# Side-chain swaps in a nanobody designed against a CGGC domain

The target was a CGGC domain-containing protein from Eubacteriales.

Target sequence: MKIAIVNCLKANGVCTGAACLEAMNRRTKSFAAYEDRDVQLCAFMRCSGCGNMVETDEGMAEKMERLLSMKPDAVHFGKCTEKDGQLCETLRSLKEKLERAGISIVMGTH

Starting nanobody, numbered sequentially along the chain: EVQLVESGGGTVQPGGSLRLSCEVSGTFFIILIMGWDRQAPGKQRELVATITLYGKIKYADSVKGRFAISRDKDKNTVYLEMNNLKPEDTAVYYCDVLFFNKRTRRIEDSWGQGTQVTVSS

Folding the sequences together gives this model.
């Protein structure tokens, strides 16, 4: 099973990704469903910054093209991608397009 | 500069079959997702089926087991085989394509003009 993790660029100043990777490696939190399965992390990405939508930002568009080329079965969005309990505006369009591709979306990594 | 040509619609009896096709032409793009949506009169457009360039397929629950999506990688063409058609499948079917535009470096959508499928009882 191939998975990817998407995190927020704003968290980059303090976040090492360690909590997300530990949860994945130990099959805890949102990764608990994979307890008996081989999991391959094919991408770990941050957004290109607030306001940089896949439709209008070159960097986000290229990230989406690359992410799809890795053929993930599921994409986990880290808790840092949420604002007031909702997925940030910048990543909402990415999520919608991944769902259109039949990719499972899992909110929260830990 | 991306052009979609849909074909294969028509009128059939309940239980009948139709095959839709959509050919995508143009330059300087990478197709990411191809698919079909439909819109019945007075209803919202709904996703029917998608296929990625890498072969991942999704169906709406209402068509699983009856419809089959496929593509020809060499011709940028997507097909929808519709079997065991029901009156509720009556709608305009739109080919849709999500692509990376290599010139603008943007993700863009394109939609066909639609083809009518009518299942008369």

All structures and effects on binding were computed predictions rather than measurements.

## The CDR3 and CDR2 contacts

The first mutant combined Arg106Gly and Asp109Glu in the binder's CDR3. Arg106 had formed a hydrogen bond to the backbone of target Thr56 and a salt bridge with target Glu58, while Asp109 had paired with target Arg100. The mutant showed reduced predicted binding, so the starting design remained the parent, the base for further swaps. No reliable complex emerged. Glycine may have loosened the loop, or the longer glutamate may have fitted poorly, but the effects were not separated.

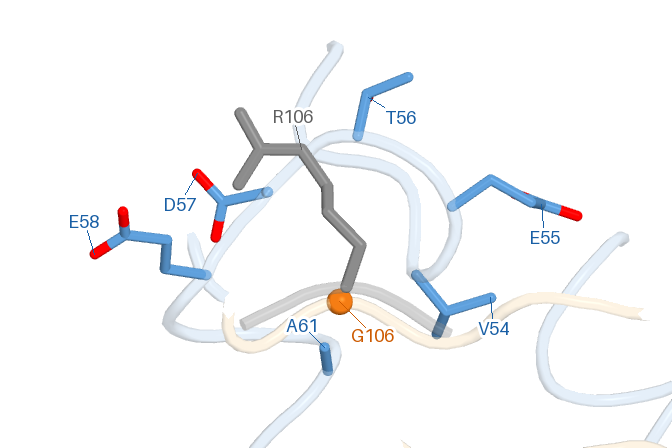
Arg106Gly is overlaid on the parent's pose near target Thr56 and Glu58, with the old side chain gray, the new residue orange and target residues blue. The close-ups each come from a single predicted structure, whose polar contacts are dashed; a bond that most other predictions lack is treated as absent in the text.

Tyr54Glu replaced a CDR2 ring that had rested against target Leu68, Ser69 and Lys71. The swap was judged a loss for predicted binding and was dropped. The mutant's position on the target was uncertain. Although glutamate could in principle pair with lysine, it probably could not replace the broad aromatic surface covering target Leu68.

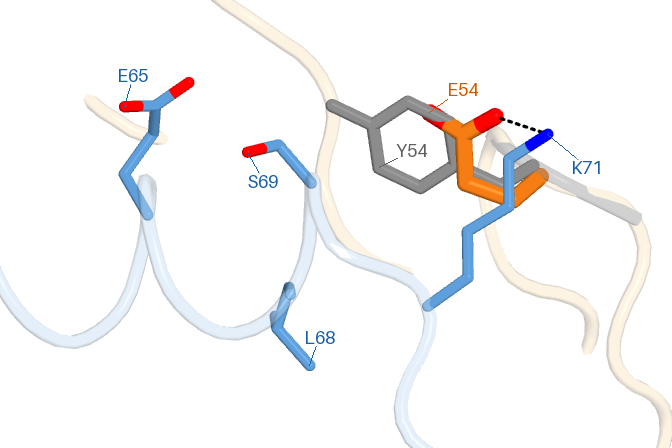
Tyr54Glu is shown with target Leu68, Ser69 and Lys71.

Lys58Ile removed a CDR2 lysine that had hydrogen-bonded to the backbone of target Glu99 and touched target Gly102. With this swap, the modelled interaction was weaker than that of the parent, which was retained. No dependable pose was found. An isoleucine side chain cannot donate a hydrogen bond, which may account for the loss.

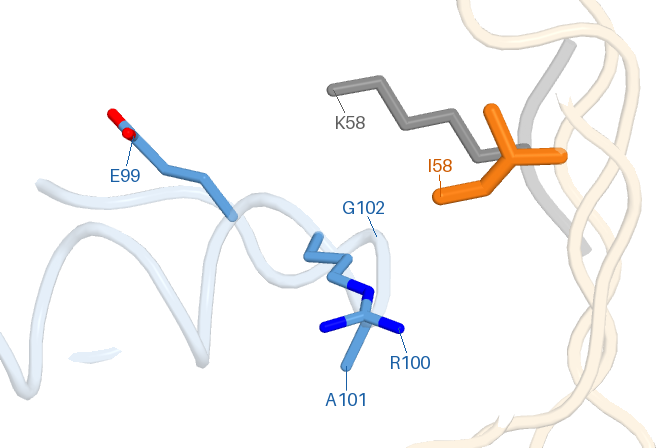
Lys58Ile is shown beside target Glu99 through Gly102.

Lys56Arg changed a CDR2 residue that had lain against target Gly102 and Ile103. The mutant showed improved predicted binding and became the parent. Arg56 formed a salt bridge with target Asp73 and contacted target Ala101 and Gly102, while binder Arg106 gained contacts with target Glu55 and Asp57. Since the charge was unchanged, the benefit probably came from arginine's longer reach and broad guanidinium group.

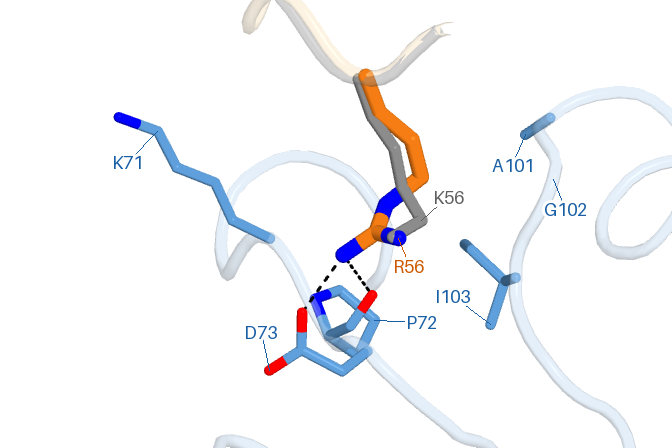
Lys56Arg is shown with target Asp73, Ala101, Gly102 and Ile103.

## Nonpolar contacts along the target helix

The next mutant paired the reversal Arg56Lys with Ile107Met. Binder Arg56 had bridged to target Asp73, and Ile107 in CDR3 had nestled among target Val54, Ala61, Met64 and Lys97, sharing a backbone hydrogen bond with that valine. The pair amounted to a large loss for predicted binding and was discarded. The binder could not be placed reliably. The reversal presumably surrendered the earlier gain, and flexible methionine may have fitted less well than branched isoleucine.

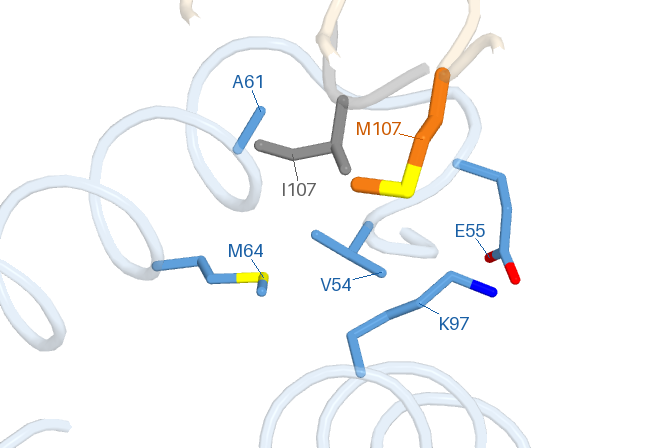
Ile107Met is shown among target Val54, Ala61, Met64 and Lys97.

Leu32Phe enlarged a CDR1 side chain that had leaned on target Leu68. Carrying it, the binder was predicted to interact far more weakly than the parent, so leucine stayed. There was no trustworthy structure to inspect, but a rigid ring may have been too bulky for the space beside the helix.

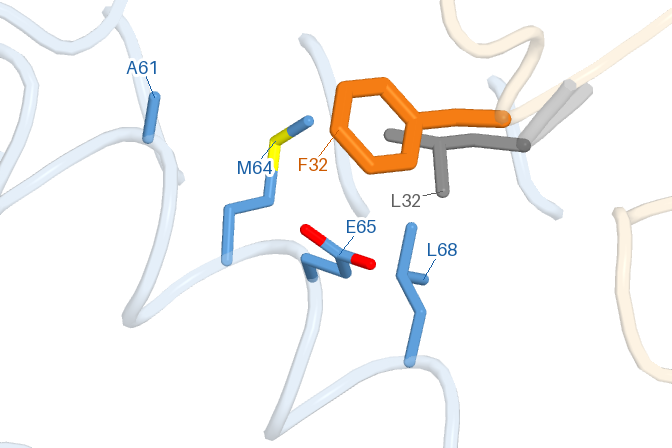
Leu32Phe is shown near target Met64, Glu65 and Leu68.

Ile107Ser placed a small polar residue where the binder had met target Val54, Ala61, Met64 and Lys97. The mutant showed sharply reduced predicted binding and was rejected. Its binding mode was unresolved. Serine could in principle keep the backbone hydrogen bond, so lost nonpolar packing was the likelier cause. Together with the methionine mutant, this suggested a site suited to isoleucine's size and shape.

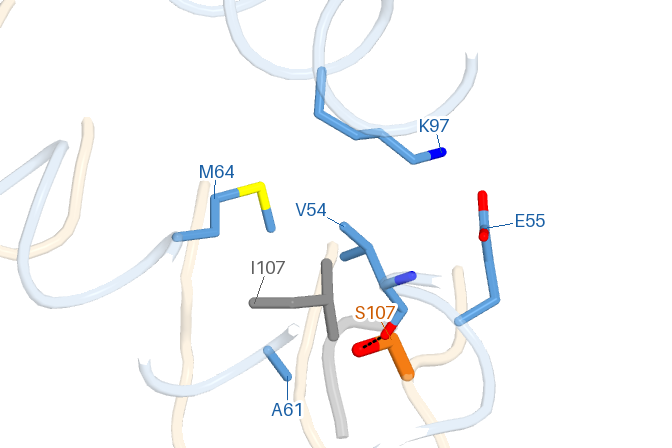
Ile107Ser is shown with target Val54, Ala61, Met64 and Lys97.

## CDR1 and the helical face

Ile30Arg altered a CDR1 residue that had only grazed target Glu65. The swap counted as a gain for predicted binding and joined Arg56 in the parent. Arg30 lay against target Glu65 and formed a salt bridge with it, the likely source of the benefit. Elsewhere, binder Asp37 paired with target Arg100 as binder Asp109 released it, and binder Leu32 and Leu53 reached target Glu65 and Leu68, respectively. Binder Ile33 lost contact with target Arg100, as did binder Thr52 with target Ala101.

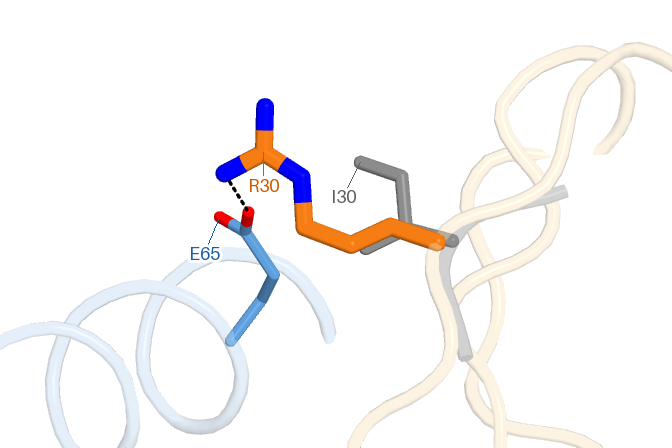
Ile30Arg is shown beside target Glu65.

Ile33Val trimmed a carbon from a CDR1 side chain that had touched target Ala101. The resulting interaction was computed to be far weaker than the parent's, and isoleucine was kept. Val33 still touched target Ala101, but the contacts that binder Leu32, Asp37 and Leu53 had just gained disappeared. Binder Thr52 returned to target Ala101, and binder Leu98 and Asp109 engaged target Arg100. The binder may have settled differently, although the local contacts did not explain so large a loss.

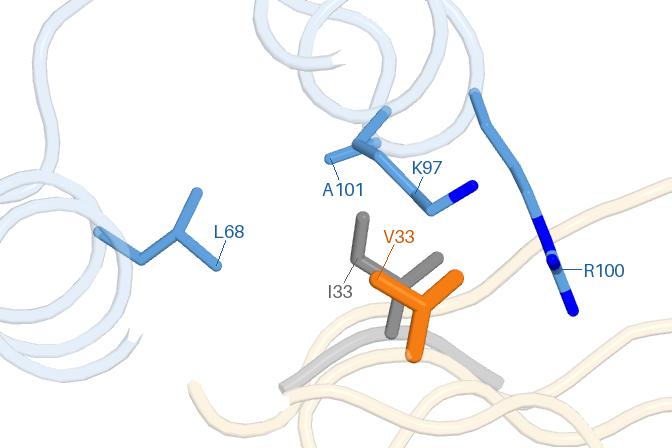
Ile33Val is shown with target Leu68, Lys97, Arg100 and Ala101.

## The Asp73 region and the acidic patch

Arg56Asn and Arg106His were introduced together. Binder Arg56 had held the salt bridge to target Asp73 and hydrogen bonds to the backbones of target Asp73 and Gly102. Binder Arg106 had run along target Glu55 to Asp57 and paired with target Glu58. The mutant showed reduced predicted binding and was not kept. Asn56 only brushed target Lys71 and Ala101, and binder Tyr54 lost its hold on target Pro72. His106 lacked the salt bridge but bonded to the backbones of target Glu55 and Thr56. Asparagine was plausibly too short, though neither swap was isolated.

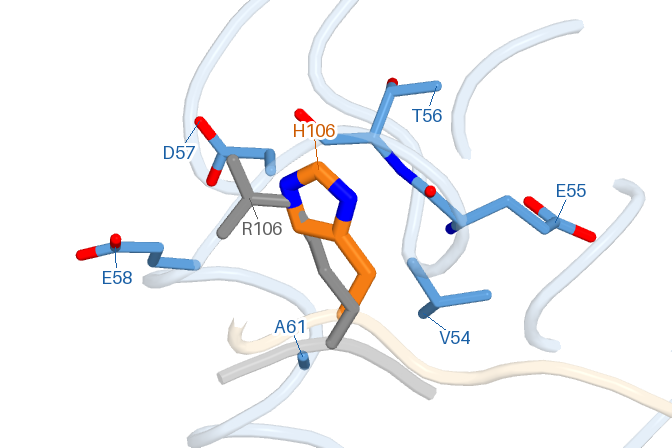
Arg106His is shown along target Glu55 through Glu58.

Arg56Lys was then made alone, at the binder position that had engaged target Asp73, Gly102 and Ile103. It registered as a loss for predicted binding, and arginine remained. Lys56 still touched target Gly102 and Ile103 but made neither the salt bridge nor the hydrogen bonds. Positive charge alone thus appeared insufficient without arginine's geometry.

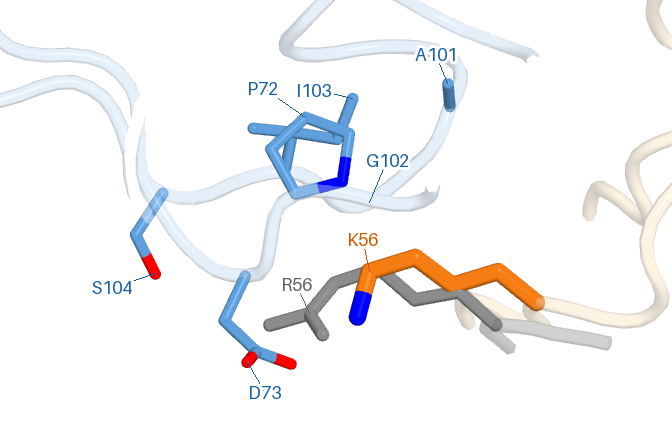
Arg56Lys is shown with target Asp73, Gly102 and Ile103.

Phe100Leu and Arg105His were combined in CDR3. Phe100 had covered target Ala61 and Glu65, while Arg105 had touched target Glu58 and paired with target Glu62. With both swaps, the modelled interaction was weaker than the parent's, and neither was adopted. Leu100 scarcely reached the helix, and His105 kept the contact with target Glu58 but not the salt bridge. Reduced packing, lost charge or both could have been responsible.

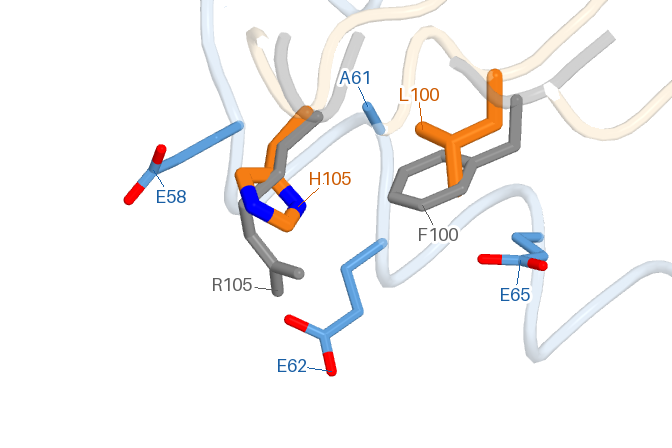
Arg105His and Phe100Leu are shown with target Glu58, Ala61, Glu62 and Glu65.

## The C-terminal helix and the target loops

Thr52Phe put a large ring at a CDR2 position that had lightly touched target Ala101. The mutant showed greatly reduced predicted binding and was set aside. No convincing complex was obtained. The light contact apparently did not signal spare room, and phenylalanine may have crowded the end of the target helix.

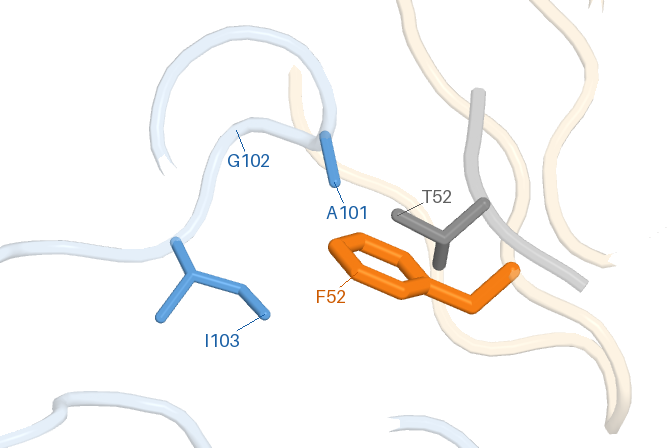
Thr52Phe is shown near target Ala101, Gly102 and Ile103.

Arg106Leu removed the CDR3 arginine that had bonded to the backbone of target Thr56 and paired with target Glu58. The swap proved essentially neutral for predicted binding, and the parent was unchanged. Leu106 lost both polar interactions but lay along target Glu55 through Glu58. Packing against this stretch therefore seemed to suffice, despite its acidity.

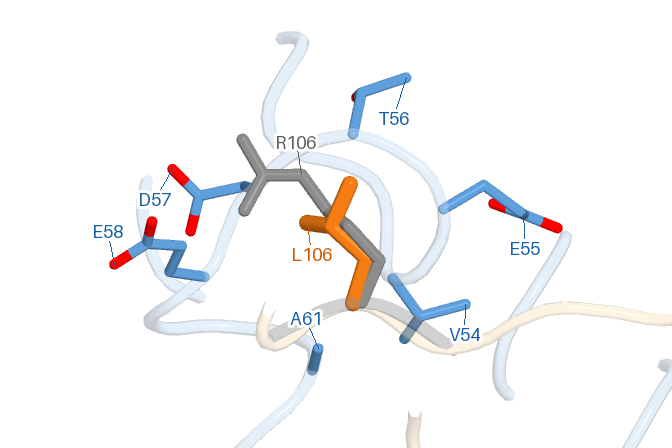
Arg106Leu is shown along target Glu55 through Glu58.

Leu98Trp enlarged a CDR3 residue that had rested on target Lys97. The binder carrying it was expected to interact far more weakly than the parent, so leucine was retained. Its placement was too uncertain to assign contacts. The indole ring was probably too large to fit against the target helix.

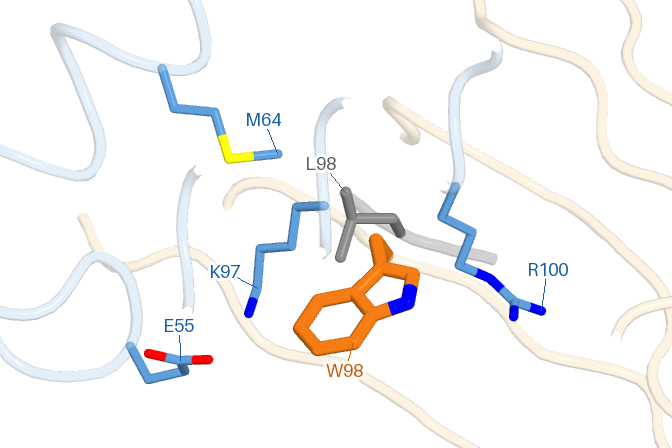
Leu98Trp is shown with target Met64, Lys97 and Arg100.

Arg56Tyr was paired with Thr104Leu. Binder Arg56 had bonded to target Asp73 and Gly102, whereas Thr104 in CDR3 had only skimmed target Glu58. The mutant showed much lower predicted binding and was dropped. No reliable arrangement was found. Tyrosine's inability to form the salt bridge offered a reason consistent with the other replacements of Arg56, but a cost from Leu104 could not be excluded.

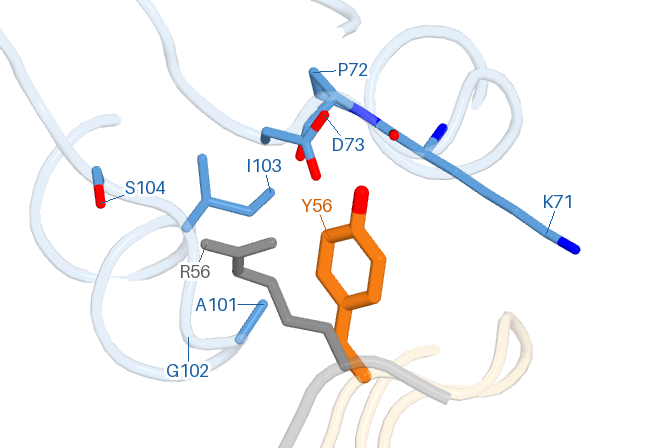
Arg56Tyr is shown with target Pro72, Asp73, Gly102 and Ile103.

Thr52Asn was combined with Arg106Leu. Binder Thr52 had made marginal contact with target Ala101, and binder Arg106 had engaged target Glu55 through Glu58. The pair represented a gain for predicted binding, and both swaps were kept. Asn52 sat against target Ala101 and hydrogen-bonded to its backbone, while Leu106 again followed the acidic stretch. Binder Leu32 and Arg56 lost some packing. Because Arg106Leu alone had been neutral on the same parent, the gain most likely came from Asn52, whose compact amide could reach the backbone without phenylalanine's bulk.

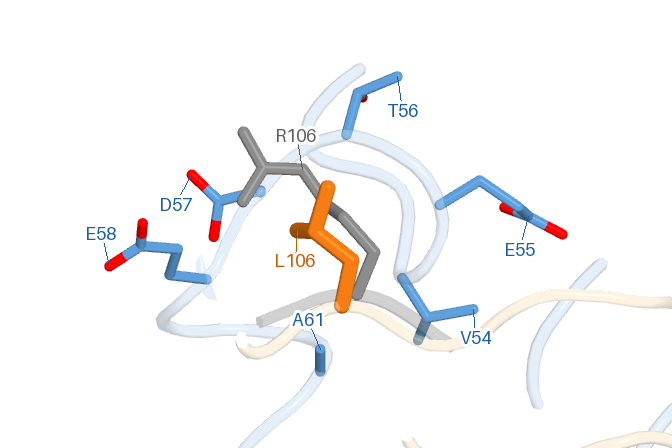
Arg106Leu is shown beside target Val54 through Glu58 and Ala61.

## The whole interface

The best design carried Ile30Arg, Thr52Asn, Lys56Arg and Arg106Leu. Its predicted binding was far better than that of the starting nanobody, and its interface was modelled with confidence.

Final sequence: EVQLVESGGGTVQPGGSLRLSCEVSGTFFRILIMGWDRQAPGKQRELVATINLYGRIKYADSVKGRFAISRDKDKNTVYLEMNNLKPEDTAVYYCDVLFFNKRTRLIEDSWGQGTQVTVSS

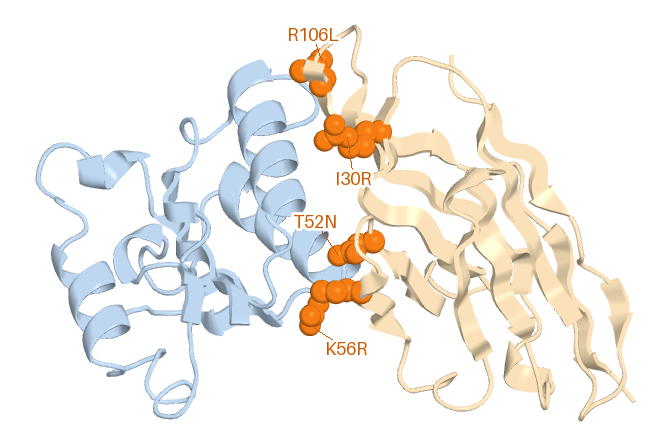
The final complex is shown with the target pale blue, the binder pale orange and the side chains that differ from the start as orange spheres.

The predictions favored a closely fitted nonpolar center. Binder Leu32, Leu53 and Tyr54 gathered around target Leu68, binder Ile33 met target Ala101, and binder Leu98 met target Lys97. Binder Phe100 covered target Ala61 and Glu65, while binder Ile107 packed among target Val54, Ala61 and Met64.

Around that center, they favored polar side chains of suitable reach: arginine at binder positions 30 and 56 for target Glu65 and Asp73, and asparagine at 52 and lysine at 58 for the backbones of target Ala101 and Glu99. Binder Asp37 and Asp96 paired with target Arg100, although neither was varied. Binder position 106 accepted either arginine or leucine.

The predictions disfavored bulky rings at binder positions 32, 52 and 98, smaller side chains at 33 and 107, glutamate at 54, and every tested mutant that replaced Arg56. Overall, they favored preserving the shape of the nonpolar contacts while adding salt bridges and hydrogen bonds to the target backbone around them.